Editing a nanobody against Mycobacterium tuberculosis TB7.3

Our target was the biotinylated protein TB7.3: AEDVRAEIVASVLEVVVNEGDQIDKGDVVVLLESMKMEIPVLAEAAGTVSKVAVSVGDVIQAGDLIAVIS

The binder began as this nanobody: QLQLVESGGGLVQPGGSLRLSCEASGFLSPGSIVGWYRQAPGKQRELVAFILTGVFIKYADSVKGRFTISRDNAKNTVYLQMNSLRPEDTAIYYCAKLEWDYELGSVVPLDYWGKGTPVTVSS

A model of the two together, with the target as the first chain:
């Protein structure tokens, strides 16, 4: 399993994937906003999205879980 | 193997419209980044537009306000609606799967190119 985690403080603008989706390495998982910049968060490996831990509008901190890919 | 197939090109008069389609033959996840490039005779291939998410879409300055990229996940297809066409839009148009480059703050194409779909804007 691969944990997708925030690297910076940000708000969640868009959640692109749902639990059960198949994804490839480099695919967008969520779109974040930090300091008025839009920052995509990418999958680091291919797999199935087993958990989505964030919702649109959430404010998250560095290290917070975004999704799990199995 | 993923293949992206372009269609919808043709001959059109200045001020006319065309809708290009980019249909994936294999799996194209909802997180896939897709864009359109074009290459005019004697010029380098240039990025026209890309769609990263439903809310993250970018256009080249030369086409802003005239072109619209969109995505229909149910049909596994990305579209480029081209309005108010000009002779300088004449080119072969290619769609491509892209990857995000954090250092560039933008996209770079993966190294797969199809035949493209030719667009000619001429009286």
């Amino acid at each position: 399993a691969e944990d997708v985690r925030a690297e910076i403080v940000a708000s969640v603008l868009e959640v692109v994937v749902n639990e059960g989706d198949q994804i490839d390495k480099g695919d967008v998982v969520v779109l974040l906003e930090s300091m008025k910049m839009e920052i995509p968060v990418l999958a680091e490996a291919a797999g199935t999205v087993s958990k989505v831990a964030v919702s649109v509008g959430d404010v998250i901190q560095a290290g917070d879980l975004i999704a799990v890919i199995s | 193997q993923l293949q992206l197939v372009e269609s919808g090109g043709g001959l059109v008069q200045p001020g006319g419209s065309l809708r290009l389609s980019c249909e994936a033959s294999g799996f194209l996840s909802p997180g896939s980044i897709v864009g359109w490039y074009r290459q005019a005779p004697g010029k380098q291939r240039e990025l026209v537009a890309f769609i990263l998410t439903g809310v993250f879409i970018k256009y080249a300055d030369s086409v802003k306000g005239r072109f619209t990229i969109s995505r229909d996940n149910a049909k596994n297809t990305v579209y480029l609606q081209m309005n108010s066409l000009r002779p300088e839009d004449t080119a072969i148009y290619y769609c491509a799967k892209l990857e995000w480059d954090y250092e560039l703050g933008s996209v770079v194409p993966l190294d797969y190119w199809g035949k493209g779909t030719p667009v000619t804007v001429s009286s």

The site lay mostly on the target's strands, where nonpolar Val28, Leu31, Pro40 and Leu42 sat among acidic Glu14, Asp21, Asp27 and Glu38. All three binder CDR loops reached it. Every structure and outcome here was computed, and none was measured. Numbering runs sequentially along each chain.

We begin in CDR1 with G31A. The binder's Gly31 made a backbone-to-backbone hydrogen bond with target Val28. Predicted stability was essentially unchanged, so glycine stayed. Alanine preserved the bond and rested against target Asp27, but binder Lys97 lost its salt bridge to that aspartate, perhaps cancelling any gain.

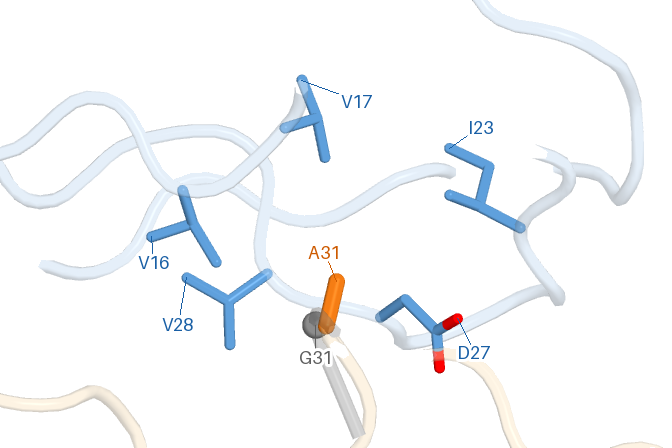
G31A, with the old residue gray, the new orange, and target residues including Asp27 and Val28 blue. These views use one predicted model apiece and draw its polar contacts as dashes; only those that persist from model to model count as bonds in the text.

The next design, G31Y, put an aromatic ring at the same position opposite target Val28. It was predicted to destabilize the complex greatly. Tyrosine kept the backbone bond, touched target Val16, Val17, Ile23 and Asp27, and hydrogen-bonded to Asp21, but the binder shifted and lost contacts elsewhere. Making room for the ring probably cost more than it earned.

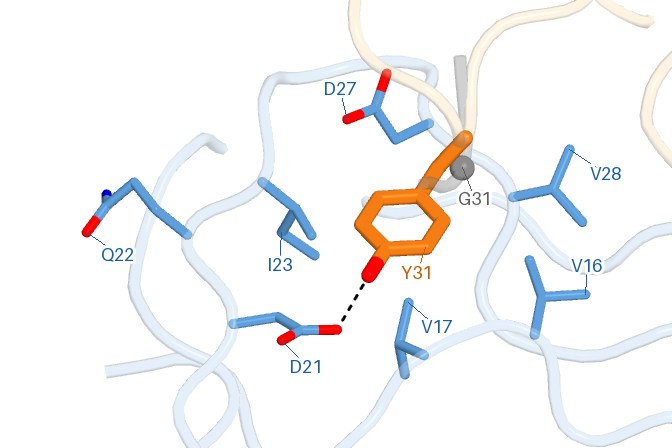
G31Y among target Val16, Asp21, Ile23 and Asp27.

In CDR2, F56L replaced a phenylalanine lying against target Leu31 and Glu38. This was computed to be slightly favorable and became the best design so far. Leucine retained only the Leu31 contact, while neighboring binder residues rearranged their packing. A smaller hydrophobic side chain may have let the loop settle more comfortably.

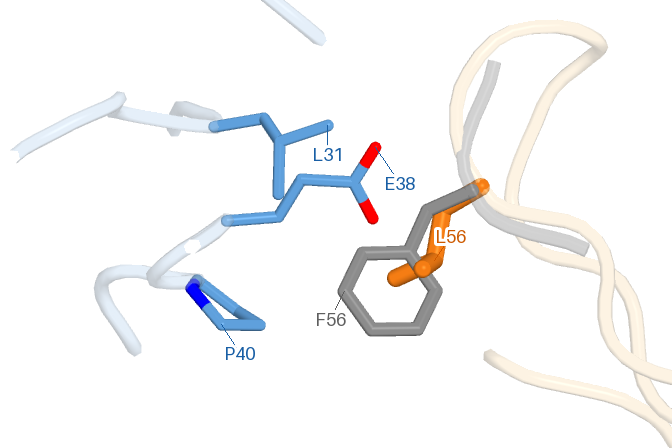
F56L beside target Leu31, Glu38 and Pro40.

F27H/W100V then changed two aromatics: binder Phe27 touched target Gln22, and Trp100, in CDR3, covered target Pro40 and Leu42. The pair was computed to be strongly unfavorable. Histidine added a hydrogen bond to the Gln22 backbone, while valine reached only Leu42. Losing tryptophan's broad nonpolar face is a plausible cause, though neither edit was tried alone.

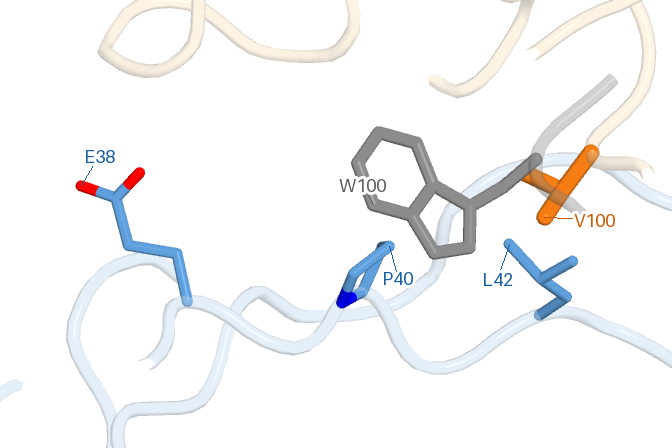
W100V beside target Pro40 and Leu42.

V55L lengthened a binder side chain that touched target Leu13, Glu14 and Leu31. It was predicted to stabilize the complex slightly and was carried forward with F56L. Leucine contacted only Glu14, so the contacts do not explain the gain.

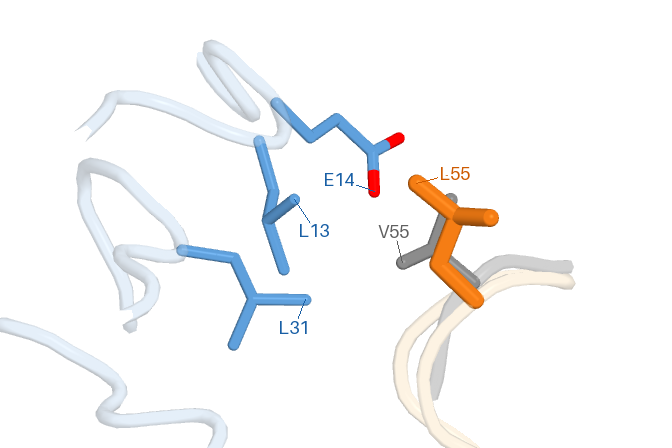
V55L with target Leu13, Glu14 and Leu31.

Next, K58A removed a CDR2 lysine that only grazed target Glu38. The computed effect was unfavorable. Alanine made no lasting contact, and binder Tyr102 lost a hydrogen bond to the backbone of target Leu42. Such an indirect change may have mattered, since the lysine itself touched so little.

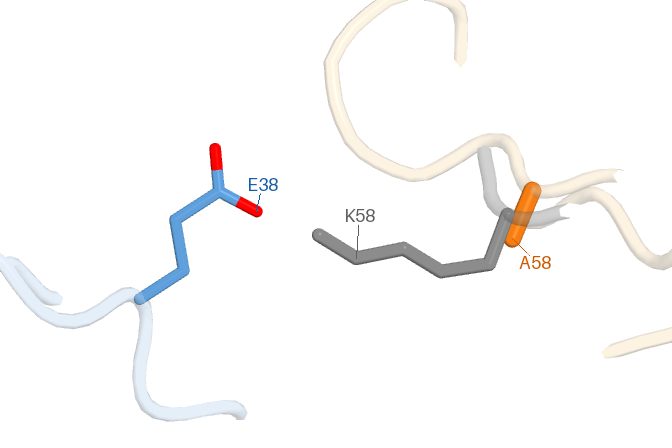
K58A opposite target Glu38.

G31A/Y102L combined an edit at the glycine bonded to target Val28 with one in CDR3, where Tyr102 lay against target Pro40 and Leu42 and hydrogen-bonded to both backbones. Together they were predicted to destabilize the complex severely. Ala31 again kept its bond and met target Asp27, but Leu102 merely brushed Pro40. The lost packing and hydrogen bonds may both have contributed.

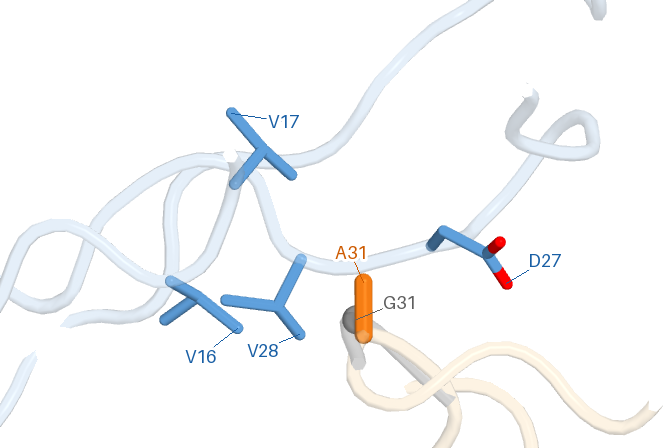
G31A, from the paired edits, near target Asp27 and Val28.

G31A was then tried alone on the best design so far, where glycine still paired with target Val28. This time it was computed to be unfavorable. The backbone bond survived and alanine touched target Asp27, but binder Leu52 lost target Val16 and Val28 in favor of Pro40. Even a methyl group could apparently disturb nearby packing, depending on the surrounding sequence. The penalty was smaller than the pair's, suggesting that Y102L had added its own cost.

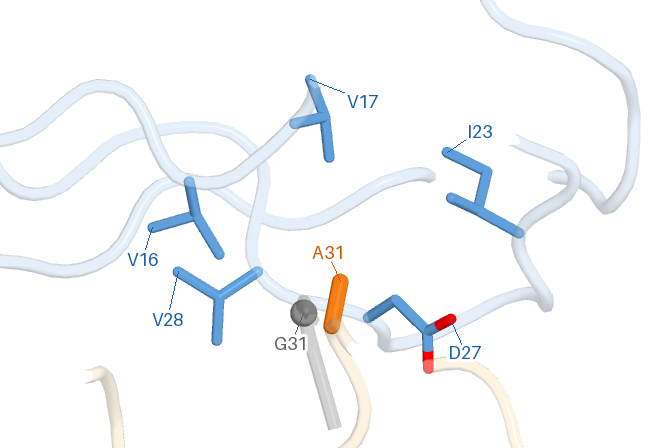
G31A near target Val16, Ile23, Asp27 and Val28.

L55R placed a positive charge where the binder's leucine touched target Glu14. Predicted stability hardly moved, and leucine stayed. Arginine lay against target Leu13 and Glu14 without forming a salt bridge, so it seems to have served mainly as another packing side chain.

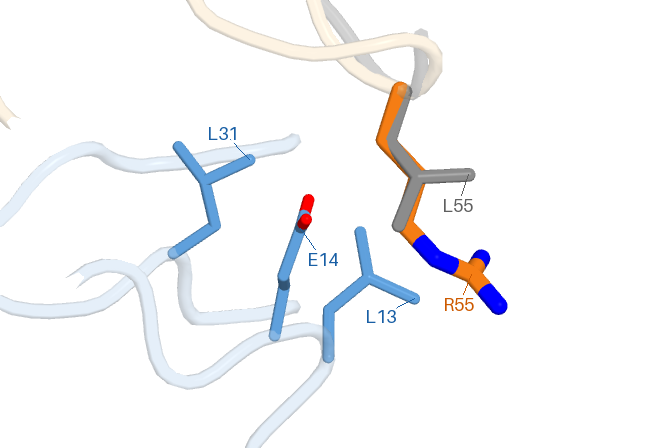
L55R beside target Leu13 and Glu14.

In P30K/E99Q, the binder's Pro30 had only skimmed target Val16, Val17 and Asp21, and its Glu99 had no persistent partner. This design was predicted to stabilize the complex, and both edits were kept. Lys30 formed a salt bridge with target Asp21, and Gln99 hydrogen-bonded to the backbone of target Gly26. Both edits made the binder's net charge more positive, which probably suited this acidic surface.

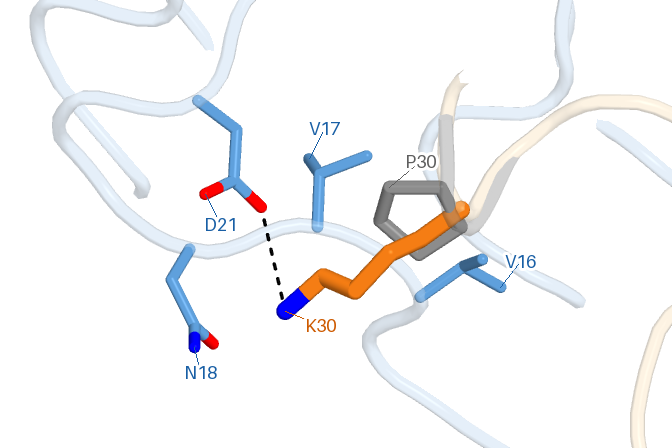
P30K near target Val16, Val17 and Asp21.

Y102I replaced the binder tyrosine that now contacted target Pro40 and Leu42 and hydrogen-bonded only to the Pro40 backbone. The edit was computed to be roughly neutral and was not adopted. Isoleucine held on to Leu42, and binder Ser32 gained a hydrogen bond to target Asp27. Tyrosine thus appeared dispensable here. Keeping the Leu42 contact may distinguish isoleucine from the earlier leucine, although the surrounding sequences differed.

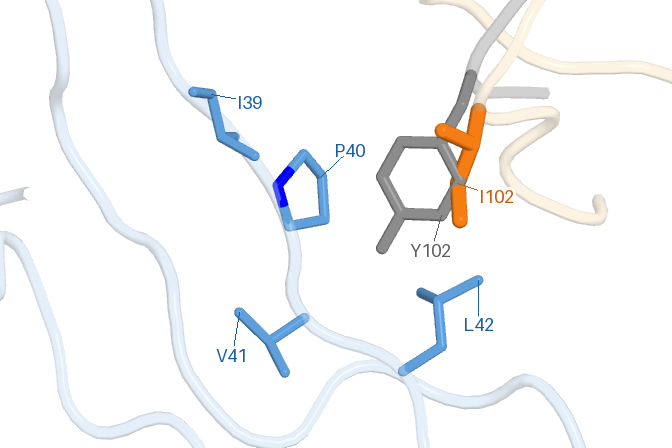
Y102I alongside target Pro40 and Leu42.

L55R/Q99E changed the binder leucine resting on target Leu13 and Glu14 and the glutamine bonded to target Gly26. The prediction was a destabilized complex. Arginine touched only Glu14, and glutamate lost the hydrogen bond. Restoring a negative charge near an acidic surface may have hurt, but the blame cannot be assigned to either edit alone.

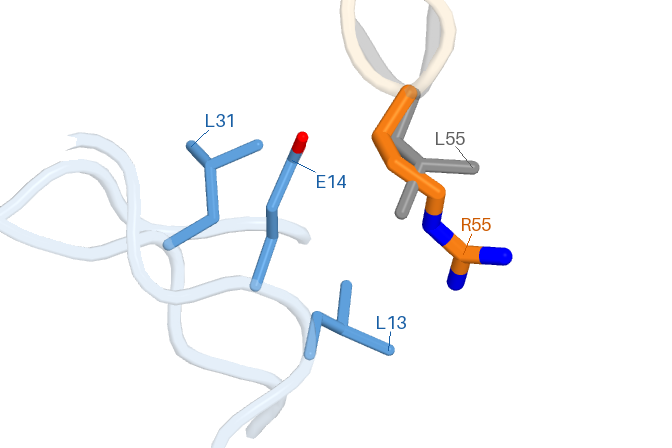
L55R with target Leu13, Glu14 and Leu31.

K58T revisited binder Lys58, which by now formed a salt bridge with target Glu38. Computed stability stayed about level, and lysine was retained. Threonine had no lasting contact, so the bridge seemed inessential. The contacts leave unclear why threonine was tolerated when alanine, in an earlier design, was not.

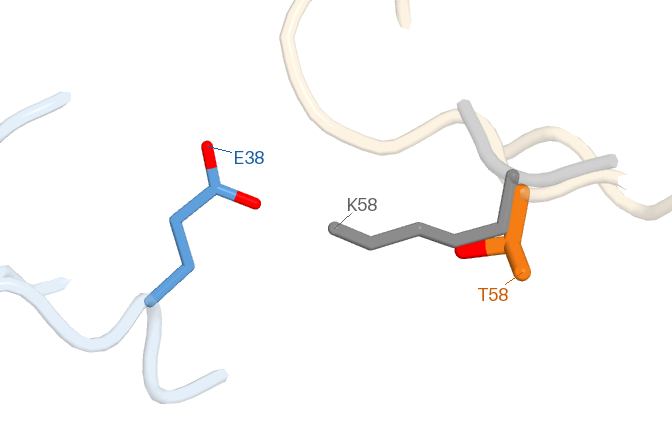
K58T opposite target Glu38.

L56F/Q99E restored two starting residues, replacing the leucine on target Leu31 and the glutamine bonded to target Gly26. It was predicted to make little difference and was not carried forward. Phenylalanine touched target Leu31, Glu38 and Pro40, while glutamate found no steady partner. Either the wider packing offset the lost bond, or Gln99 mattered little and Lys30 supplied most of the earlier gain.

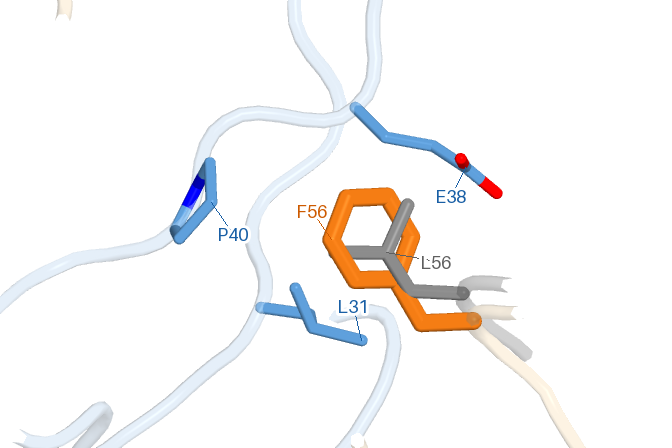
L56F beside target Leu31, Glu38 and Pro40.

The best design overall carried P30K/V55L/F56L/E99Q. Its interface was modelled with confidence, and its edits together were predicted to stabilize the complex greatly relative to the start.

Its sequence was: QLQLVESGGGLVQPGGSLRLSCEASGFLSKGSIVGWYRQAPGKQRELVAFILTGLLIKYADSVKGRFTISRDNAKNTVYLQMNSLRPEDTAIYYCAKLQWDYELGSVVPLDYWGKGTPVTVSS

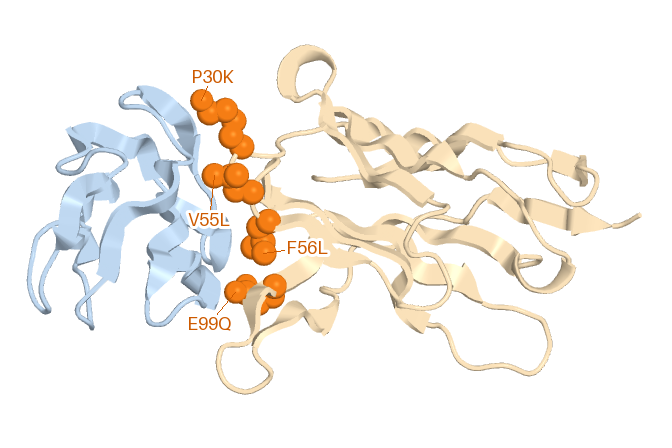
The whole final complex, with the target pale blue, the binder pale orange and the changed side chains as orange spheres.

So what does this target want? In the binder's CDR1, the predictions favor glycine at 31, pairing with the backbone of target Val28, and probably lysine at 30, reaching target Asp21. Binder Ser29, Thr53 and Lys97 supplied further polar partners for the target's acids, and binder Ile33 and Leu52 covered target Val28, though none of these was edited.

In CDR2, the predictions lean slightly toward leucines at 55 and 56, by target Leu13 and Leu31, and accept lysine or threonine at 58. In CDR3, they favor keeping nonpolar cover over target Pro40 and Leu42, with tryptophan at 100 and tyrosine or isoleucine at 102, while support for glutamine at 99 is weaker. They argue against bulk at 31, alanine at 58 and, on evidence from paired edits, valine at 100 or leucine at 102.